User: Which surface of the target, an N-acetyltransferase domain-containing protein, does this nanobody cover?

Target: MDIHKLTEEEANEISTWTYDEPYTLYSFSGDAEVIEELLDGTYYGCCGENGEFIGYFCFGENAQVPGGRDANLYRGEDVVDIGLGMKPELTGKGMGEIFFQAGIAFATEELNSKMFRLSVATFNKRAIRLYKNIGFQVGPLFLSRGREFMLMEYERPSV

Starting nanobody: EVQLVESGGGLVQPGGSLTLSCAASGFTFSNFKMAWYRQAPGKKRELVAGINRGGITKYADSVKGRFTISRDNAKNSVYLQMNSLRAEDTAVYYCAAREPILFGYPEYRRYWGQGTLVTVSS

The predicted pose of the binder on its target:
């Protein structure tokens, strides 16, 4: 998989993505502010071997959930917060682990980090299982706009 | 209660400089992205400059190299230094605060100030 700084064309595509219930919280609006954030340098596009756009990653503060920030749960200087989204039509086809591992490998090499953190809505049992299989540990629960999230952390083995 | 209060607007000659300030209260300032928008008469509100929580900045092409956004988390304030002002910079300038887009509904929390007028005229 090829991971690169998000392009304007990719940002425009992402802004049109919609997800079915209960995953609608991952959908973006078409507002100019959405495009602006997607192009702020914290988002990365991911293409497959055929050059098809698969999804995006976000690293850093833009991957932190407002309710978790309000609870001061995002502590640590060397922890990279991860956000991601796959193209809606590619979800549920067994690509999630390969896609996520590519993002971890990229962040390890390019951001020089071994400590990763993510926030996942607790209804998303498929994603939680995937993250546990990779080695993410369950952390605190918190509310954001009436929806429950789970903080998860992973320290990549040294060798 | 969230409040964003802009100040520093006024009348200035072309080529002049002005500093806008925005004082924030009622939310955890260091946890929000801050931005300046402007609206000229008869035009849509447009982004001028933004600064994220980590200090990464971005600018509209029309103001790059002339305007500088900064933030002071200790004072709960965001600033816009405007240099080399032009007649087309005449607008009402609005301070804005918002959450990141990634984990929200299409509607993420966004707060607006009341605006401060900048007039660039001979």
């Amino acid at each position: 998989m090829d991971i690169h700084k998000l392009t304007e064309e990719e940002a425009n595509e992402i802004s049109t993505w919609t997800y079915d219930e209960p995953y609608t919280l991952y959908s973006f609006s078409g507002d100019a502010e959405v495009i602006e954030e997607l192009l702020d340098g914290t988002y990365y596009g991911c293409c497959g071997e055929n050059g098809e756009f698969i999804g995006y990653f976000c690293f850093g503060e833009n991957a932190q959930v407002p309710g978790g920030r309000d609870a001061n749960l995002y502590r640590g200087e060397d922890v990279v917060d991860i956000g991601l989204g796959m193209k809606p039509e590619l979800t549920g086809k067994g690509m999630g682990e390969i896609f996520f591992q590519a993002g971890i490998a990229f962040a390890t090499e390019e951001l020089n980090s071994k400590m990763f953190r993510l926030s996942v809505a607790t209804f998303n049992k498929r994603a939680i299982r995937l993250y546990k299989n990779i080695g993410f540990q369950v952390g605190p629960l918190f509310l954001s706009r009436g929806r429950e999230f789970m903080l998860m952390e992973y320290e990549r083995p040294s060798v | 209660e969230v409040q964003l209060v802009e100040s520093g607007g006024g009348l200035v000659q072309p080529g002049g400089s002005l500093t806008l300030s925005c004082a924030a209260s009622g939310f955890t300032f260091s946890n929000f992205k801050m931005a300046w928008y402007r609206q000229a008469p008869g035009k849509k509100r447009e982004l001028v400059a933004g600064i994220n929580r980590g200090g990464i900045t971005k600018y509209a092409d029309s103001v790059k190299g002339r305007f500088t956004i900064s933030r002071d988390n200790a004072k709960n304030s965001v600033y816009l230094q405007m240099n080399s002002l032009r007649a087309e910079d005449t607008a009402v300038y609005y301070c804005a605060a918002r959450e990141p887009i990634l984990f929200g509904y299409p509607e993420y929390r966004r707060y607006w100030g009341q605006g401060t007028l900048v007039t660039v005229s001979s």

Reply: It covers an acidic helix bearing the target's Glu33, Glu36 and Glu37, a stretch from Glu61 to Arg69, a largely hydrophobic patch around Phe28 and Tyr56, and a loop containing Arg145. Numbering is sequential along each chain, not an antibody scheme. All structures and binding changes here are computed rather than measured.

User: The first trial pairs N52L and R53Y in CDR2. What happens?

Reply: The pair is predicted to boost binding and is carried forward. Leu52 rests against the target's Glu61, which Asn52 only grazed. Tyr53 gives up arginine's salt bridge to Glu61 and its hydrogen bonds, but lies against Glu61 and the target's Arg69 without putting a positive charge beside the latter. Better packing and less repulsion may both help, though neither substitution can be credited alone.

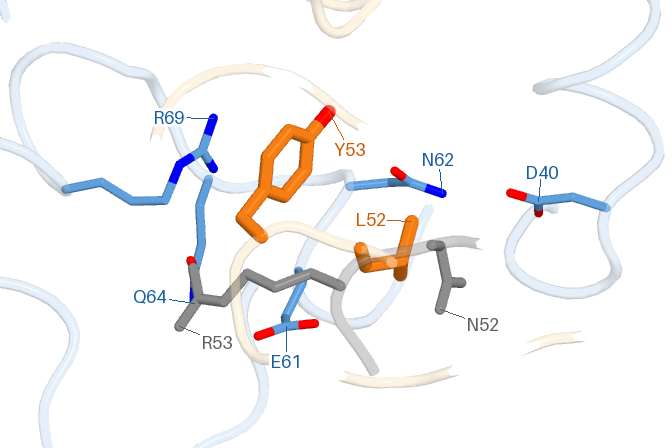
N52L and R53Y, with old side chains gray, new ones orange, and target residues including Glu61 and Arg69 blue. These views use one predicted model apiece and draw its polar contacts as dashes; the discussion ignores those that don't recur across predictions.

User: What about G104D in CDR3?

Reply: It underperforms the best design so far in silico. Gly104 only brushes the target's Leu25 and Arg145, and the variant has no reliable modelled pose. The loop may need glycine's small size or backbone freedom.

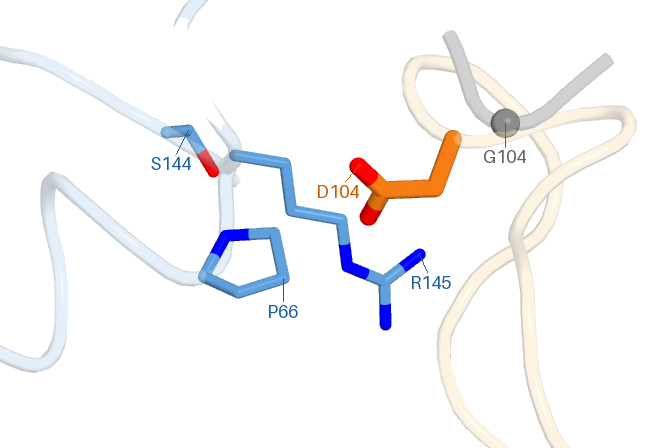
G104D near the target's Pro66, Ser144 and Arg145.

User: And Y105V, next along the loop?

Reply: This is a far poorer predicted binder. Tyr105 lies across the target's Leu25, Ser27 and Phe28. A short, branched valine probably cannot cover that surface, although the variant cannot be placed with confidence.

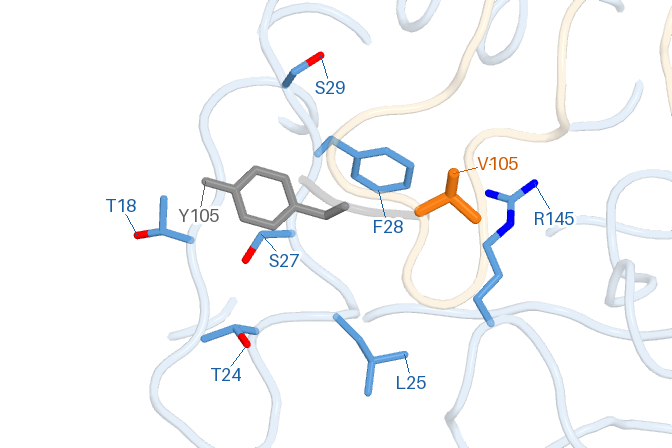
Y105V beside the target's Leu25, Ser27 and Phe28.

User: How does F103Y, also in CDR3, fare?

Reply: It is predicted to boost binding greatly and joins the best design so far. Phe103 contacts the target's Leu25, Tyr26, Val65 and Phe149. Tyrosine keeps the Tyr26 and Phe149 contacts and adds a hydrogen bond to the target's backbone at Leu84. Its hydroxyl plausibly anchors the ring by satisfying a polar group in hydrophobic surroundings.

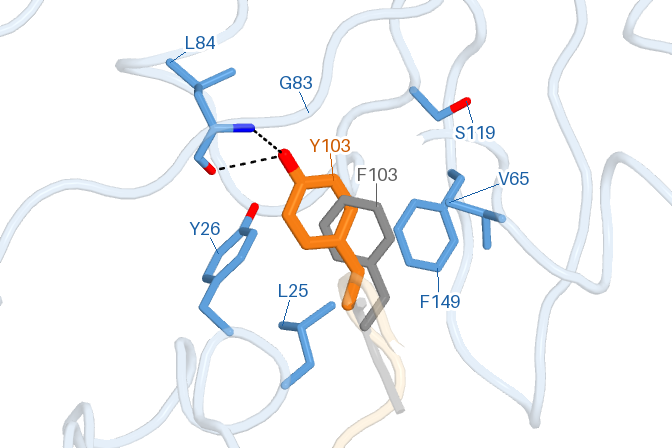
F103Y among the target's Tyr26, Leu84 and Phe149.

User: What does R110L do near the end of CDR3?

Reply: It is predicted to diminish binding. Arg110 forms salt bridges with the target's Asp31 and Glu33, whereas leucine merely touches Glu33. This acidic patch appears to favor a positive partner.

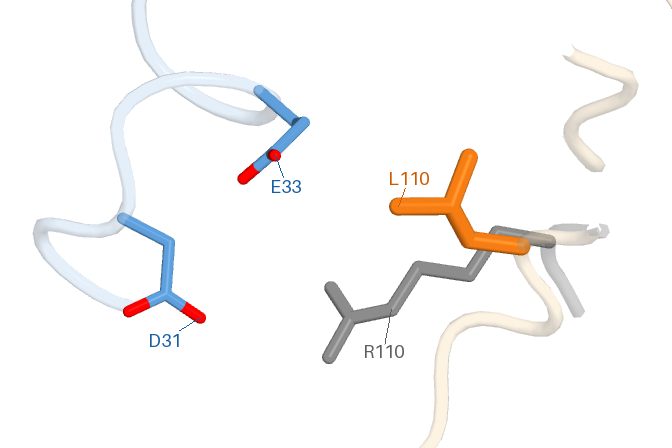
R110L with the target's Asp31 and Glu33.

User: What about P100E in the same loop?

Reply: It underperforms by a wide margin in silico. Pro100 sits against the target's Asn62 and Arg69. No dependable pose emerges for glutamate, but losing proline's rigid ring may disturb the shape of CDR3.

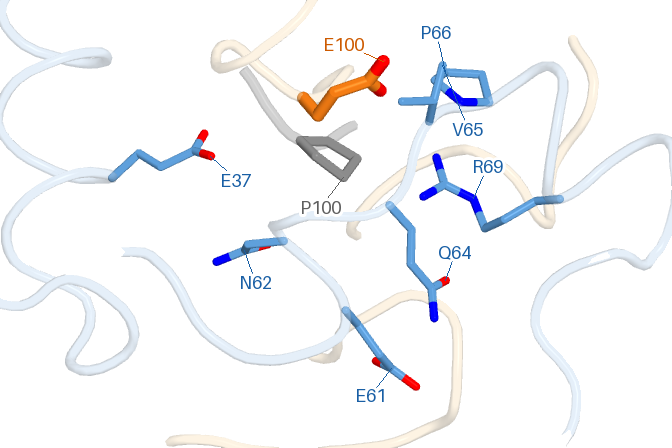
P100E near the target's Glu61, Asn62 and Arg69.

User: And L102S, two residues further on?

Reply: Predicted binding diminishes sharply. Leu102 nestles against the target's Tyr56, Ala63 and Gly83. Small, polar serine would probably leave that hydrophobic space unfilled, though the variant's pose is too uncertain to show it.

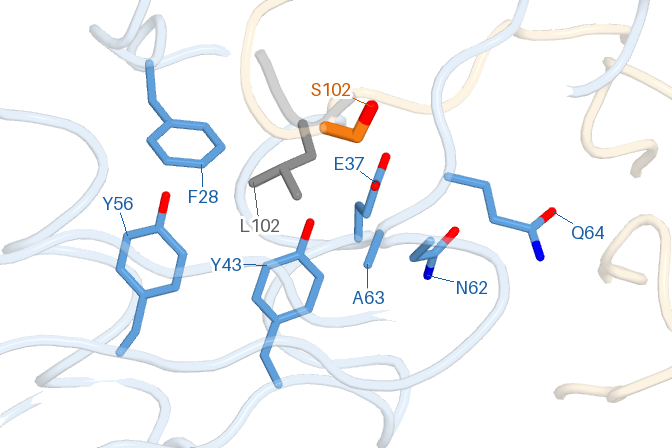
L102S with the target's Phe28, Tyr56 and Ala63.

User: How does N31D in CDR1 compare?

Reply: It is a poorer predicted binder. Aspartate keeps asparagine's backbone hydrogen bond to the target's Arg69, but its packing shifts from Arg69 to Pro66 and its charge lands near the target's Asp70. Repulsion between the two acids is a plausible cost.

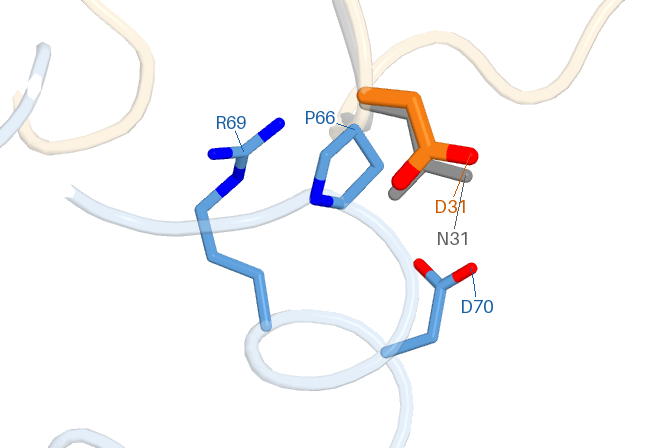
N31D near the target's Pro66, Arg69 and Asp70, with the old binder laid onto the new pose.

User: What if Y53G in CDR2 comes with I101V in CDR3?

Reply: Together they underperform in silico. Gly53 trades tyrosine's contacts with the target's Glu61, Asn62 and Arg69 for a backbone hydrogen bond to Glu61. Val101 retains isoleucine's contacts with the target's Val34 and Glu37, but touches Glu33 instead of Phe28. This trial alone cannot separate the two effects.

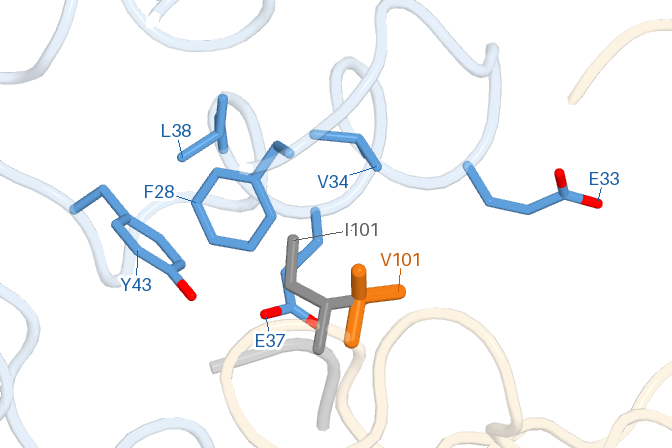
I101V beside the target's Phe28, Glu33, Val34 and Glu37.

User: And Y53H by itself?

Reply: Histidine is predicted to diminish binding. It still lies against the target's Glu61 and Arg69, but loses tyrosine's packing and hydrogen bond with Asn62. It may keep much of a ring's bulk with fewer of the benefits.

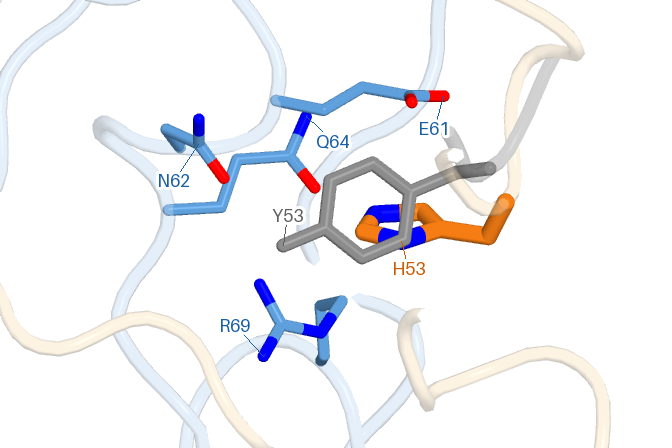
Y53H with the target's Glu61, Asn62 and Arg69.

User: What does Y105Q do in CDR3?

Reply: It makes a poorer predicted binder. Glutamine preserves contact with the target's Ser27 and Phe28 and a backbone hydrogen bond to Arg147, but loses Leu25 and Ser29. Alongside the valine result, this suggests that the surface suits a broad aromatic ring.

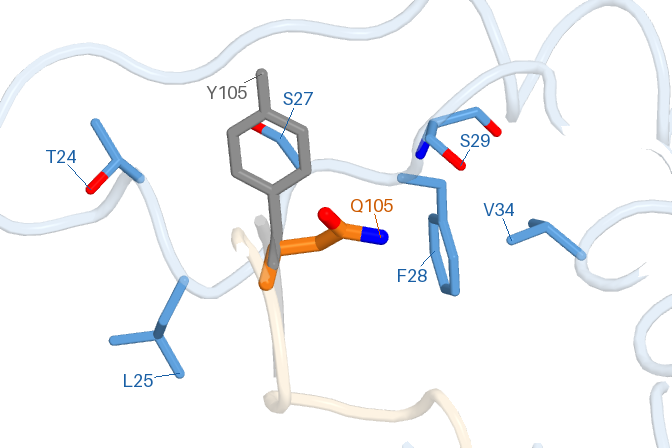
Y105Q beside the target's Leu25, Ser27, Phe28 and Ser29.

User: How about N31I in CDR1 with P106E in CDR3?

Reply: In silico, the pair underperforms the best design so far. Ile31 touches the target's Arg69 and Asp70 but lacks Asn31's backbone hydrogen bond to Arg69. Pro106 skims the target's Arg147, while Glu106 finds no lasting partner. The lost bond or a looser loop could be responsible.

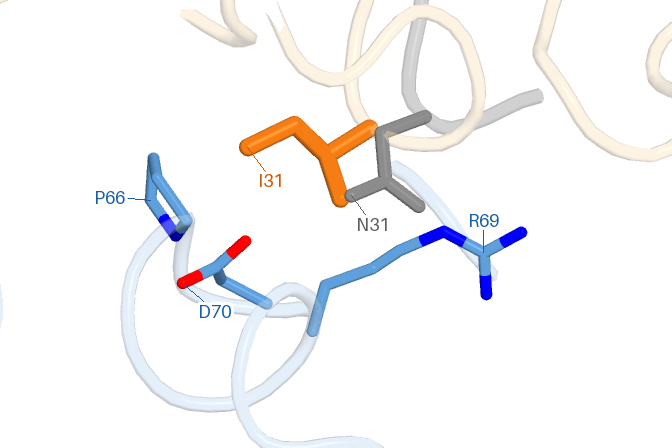
N31I with the target's Pro66, Arg69 and Asp70.

User: What happens with F32S in CDR1?

Reply: It is predicted to diminish binding greatly. Phe32 hardly reaches the target's Arg69, and serine makes no consistent contact, so direct contacts do not explain a drop this large. The ring may support the nanobody's own loops.

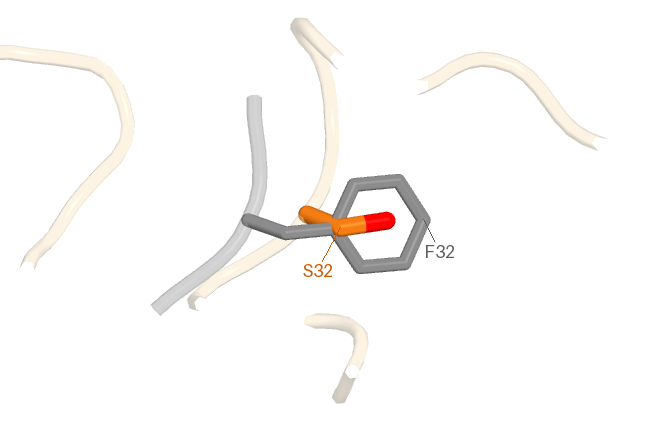
F32S, with no target residue close enough to be drawn.

User: And Y53G on its own?

Reply: It outperforms the best design so far in silico and is kept. The ring's contacts with the target's Glu61, Asn62 and Arg69 disappear, while the binder's Gly53 and Gly54 both gain backbone hydrogen bonds to Glu61. Glycine may let CDR2 settle more comfortably than either ring does. The result also points to I101V as the liability in the earlier pairing.

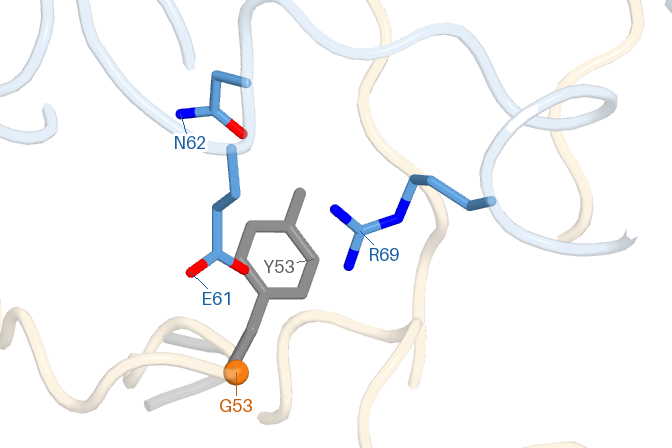
Y53G near the target's Glu61, Asn62 and Arg69.

User: What about P100F with Y105R, both in CDR3?

Reply: That is a much poorer predicted binder, with no trustworthy pose. It removes Pro100 from beside the target's Asn62 and Arg69. It also removes Tyr105, which now touches the target's Phe28 and Val34 and hydrogen-bonds to Ser29 and Asp31. Both positions were sensitive to other substitutions, so either could contribute.

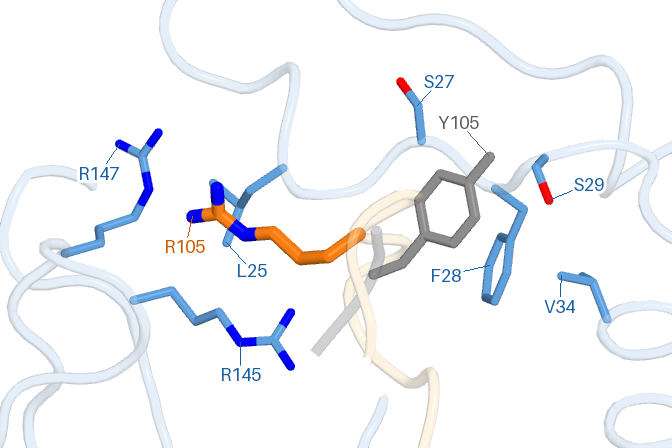
Y105R with the target's Phe28, Ser29, Val34 and Arg147.

User: How does E107D in CDR3 fare?

Reply: Predicted binding is essentially unchanged, and glutamate stays. The shorter aspartate loses a salt bridge to the target's Arg147 but keeps the packing and backbone hydrogen bond with Arg145. That bridge seems to add little.

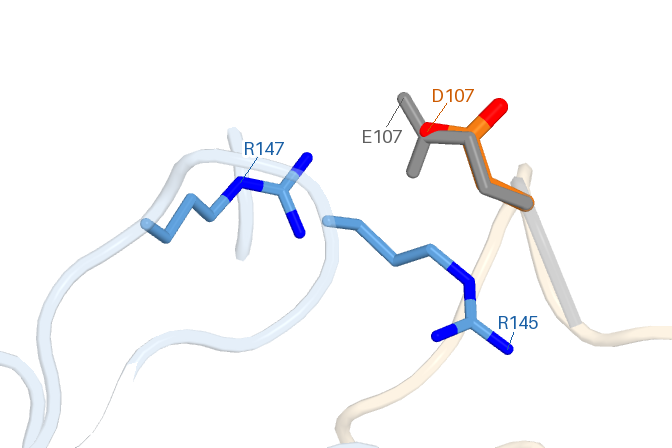
E107D with the target's Arg145 and Arg147.

User: And K58N in CDR2?

Reply: It gives a better predicted binder, which becomes the best design so far. Both residues touch the target's Asp40, and asparagine loses lysine's hydrogen bond to the target's backbone at Leu39. The contacts do not explain the gain.

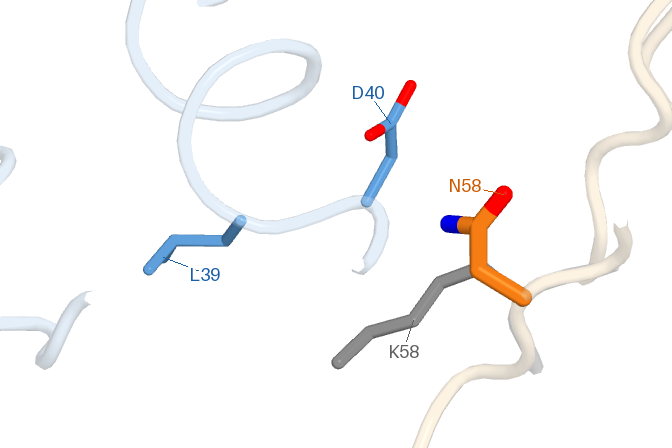
K58N beside the target's Leu39 and Asp40.

User: What does combining I101V and E107D in CDR3 do?

Reply: The combination underperforms in silico. Val101 keeps the target's Val34 and Glu37 but loses Glu33, and Asp107 again lacks the bridge to the target's Arg147. Since E107D alone made little difference, the smaller side chain at position 101 is the likelier cause.

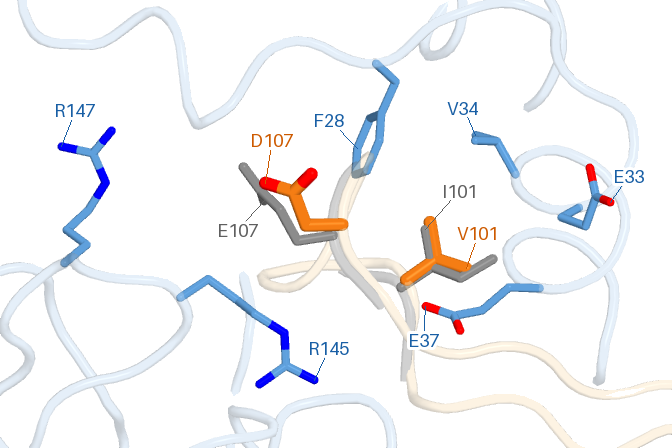
I101V and E107D with the target's Glu33, Val34, Glu37, Arg145 and Arg147.

User: Which design ranks highest overall?

Reply: The one carrying N52L, R53G, K58N and F103Y relative to the start. It is a far better predicted binder than the starting nanobody, and its interface is modelled with confidence.

Final nanobody: EVQLVESGGGLVQPGGSLTLSCAASGFTFSNFKMAWYRQAPGKKRELVAGILGGGITNYADSVKGRFTISRDNAKNSVYLQMNSLRAEDTAVYYCAAREPILYGYPEYRRYWGQGTLVTVSS

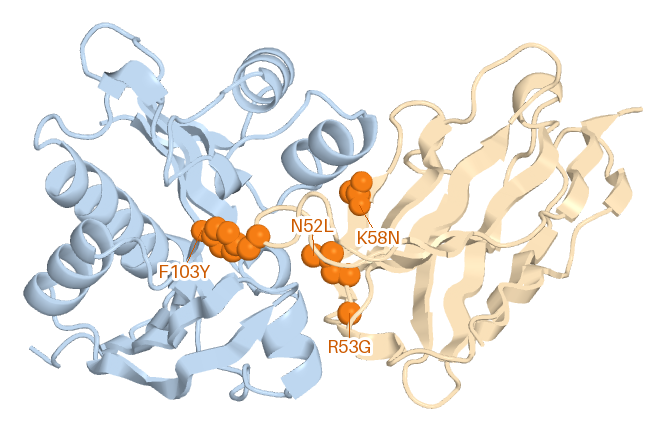
The whole final complex, with the target pale blue, the binder pale orange, and side chains that differ from the start as orange spheres.

User: What does this target want from a binder?

Reply: The predictions favor an interface carried by CDR3: rigid Pro100, full-sized hydrophobic Ile101 and Leu102, and tyrosines at 103 and 105. Tyr103, the one large gain, reaches the target's backbone at Leu84, while Tyr105 covers the target loop around Phe28. The binder's Arg110 supplies positive charge opposite the target's Glu33.

In CDR2, they favor Gly53, with its backbone bonded to the target's Glu61, and Asn58. Leu52 accompanies them but is never assessed alone. The binder's Asn31, Phe32 and Gly104 appear worth keeping, even though the last two scarcely meet the target, and position 107 tolerates either acid.

The predictions disfavor shrinking the hydrophobic and aromatic side chains of CDR3, swapping Arg110 for leucine, and placing acids at binder positions 31, 100 or 104.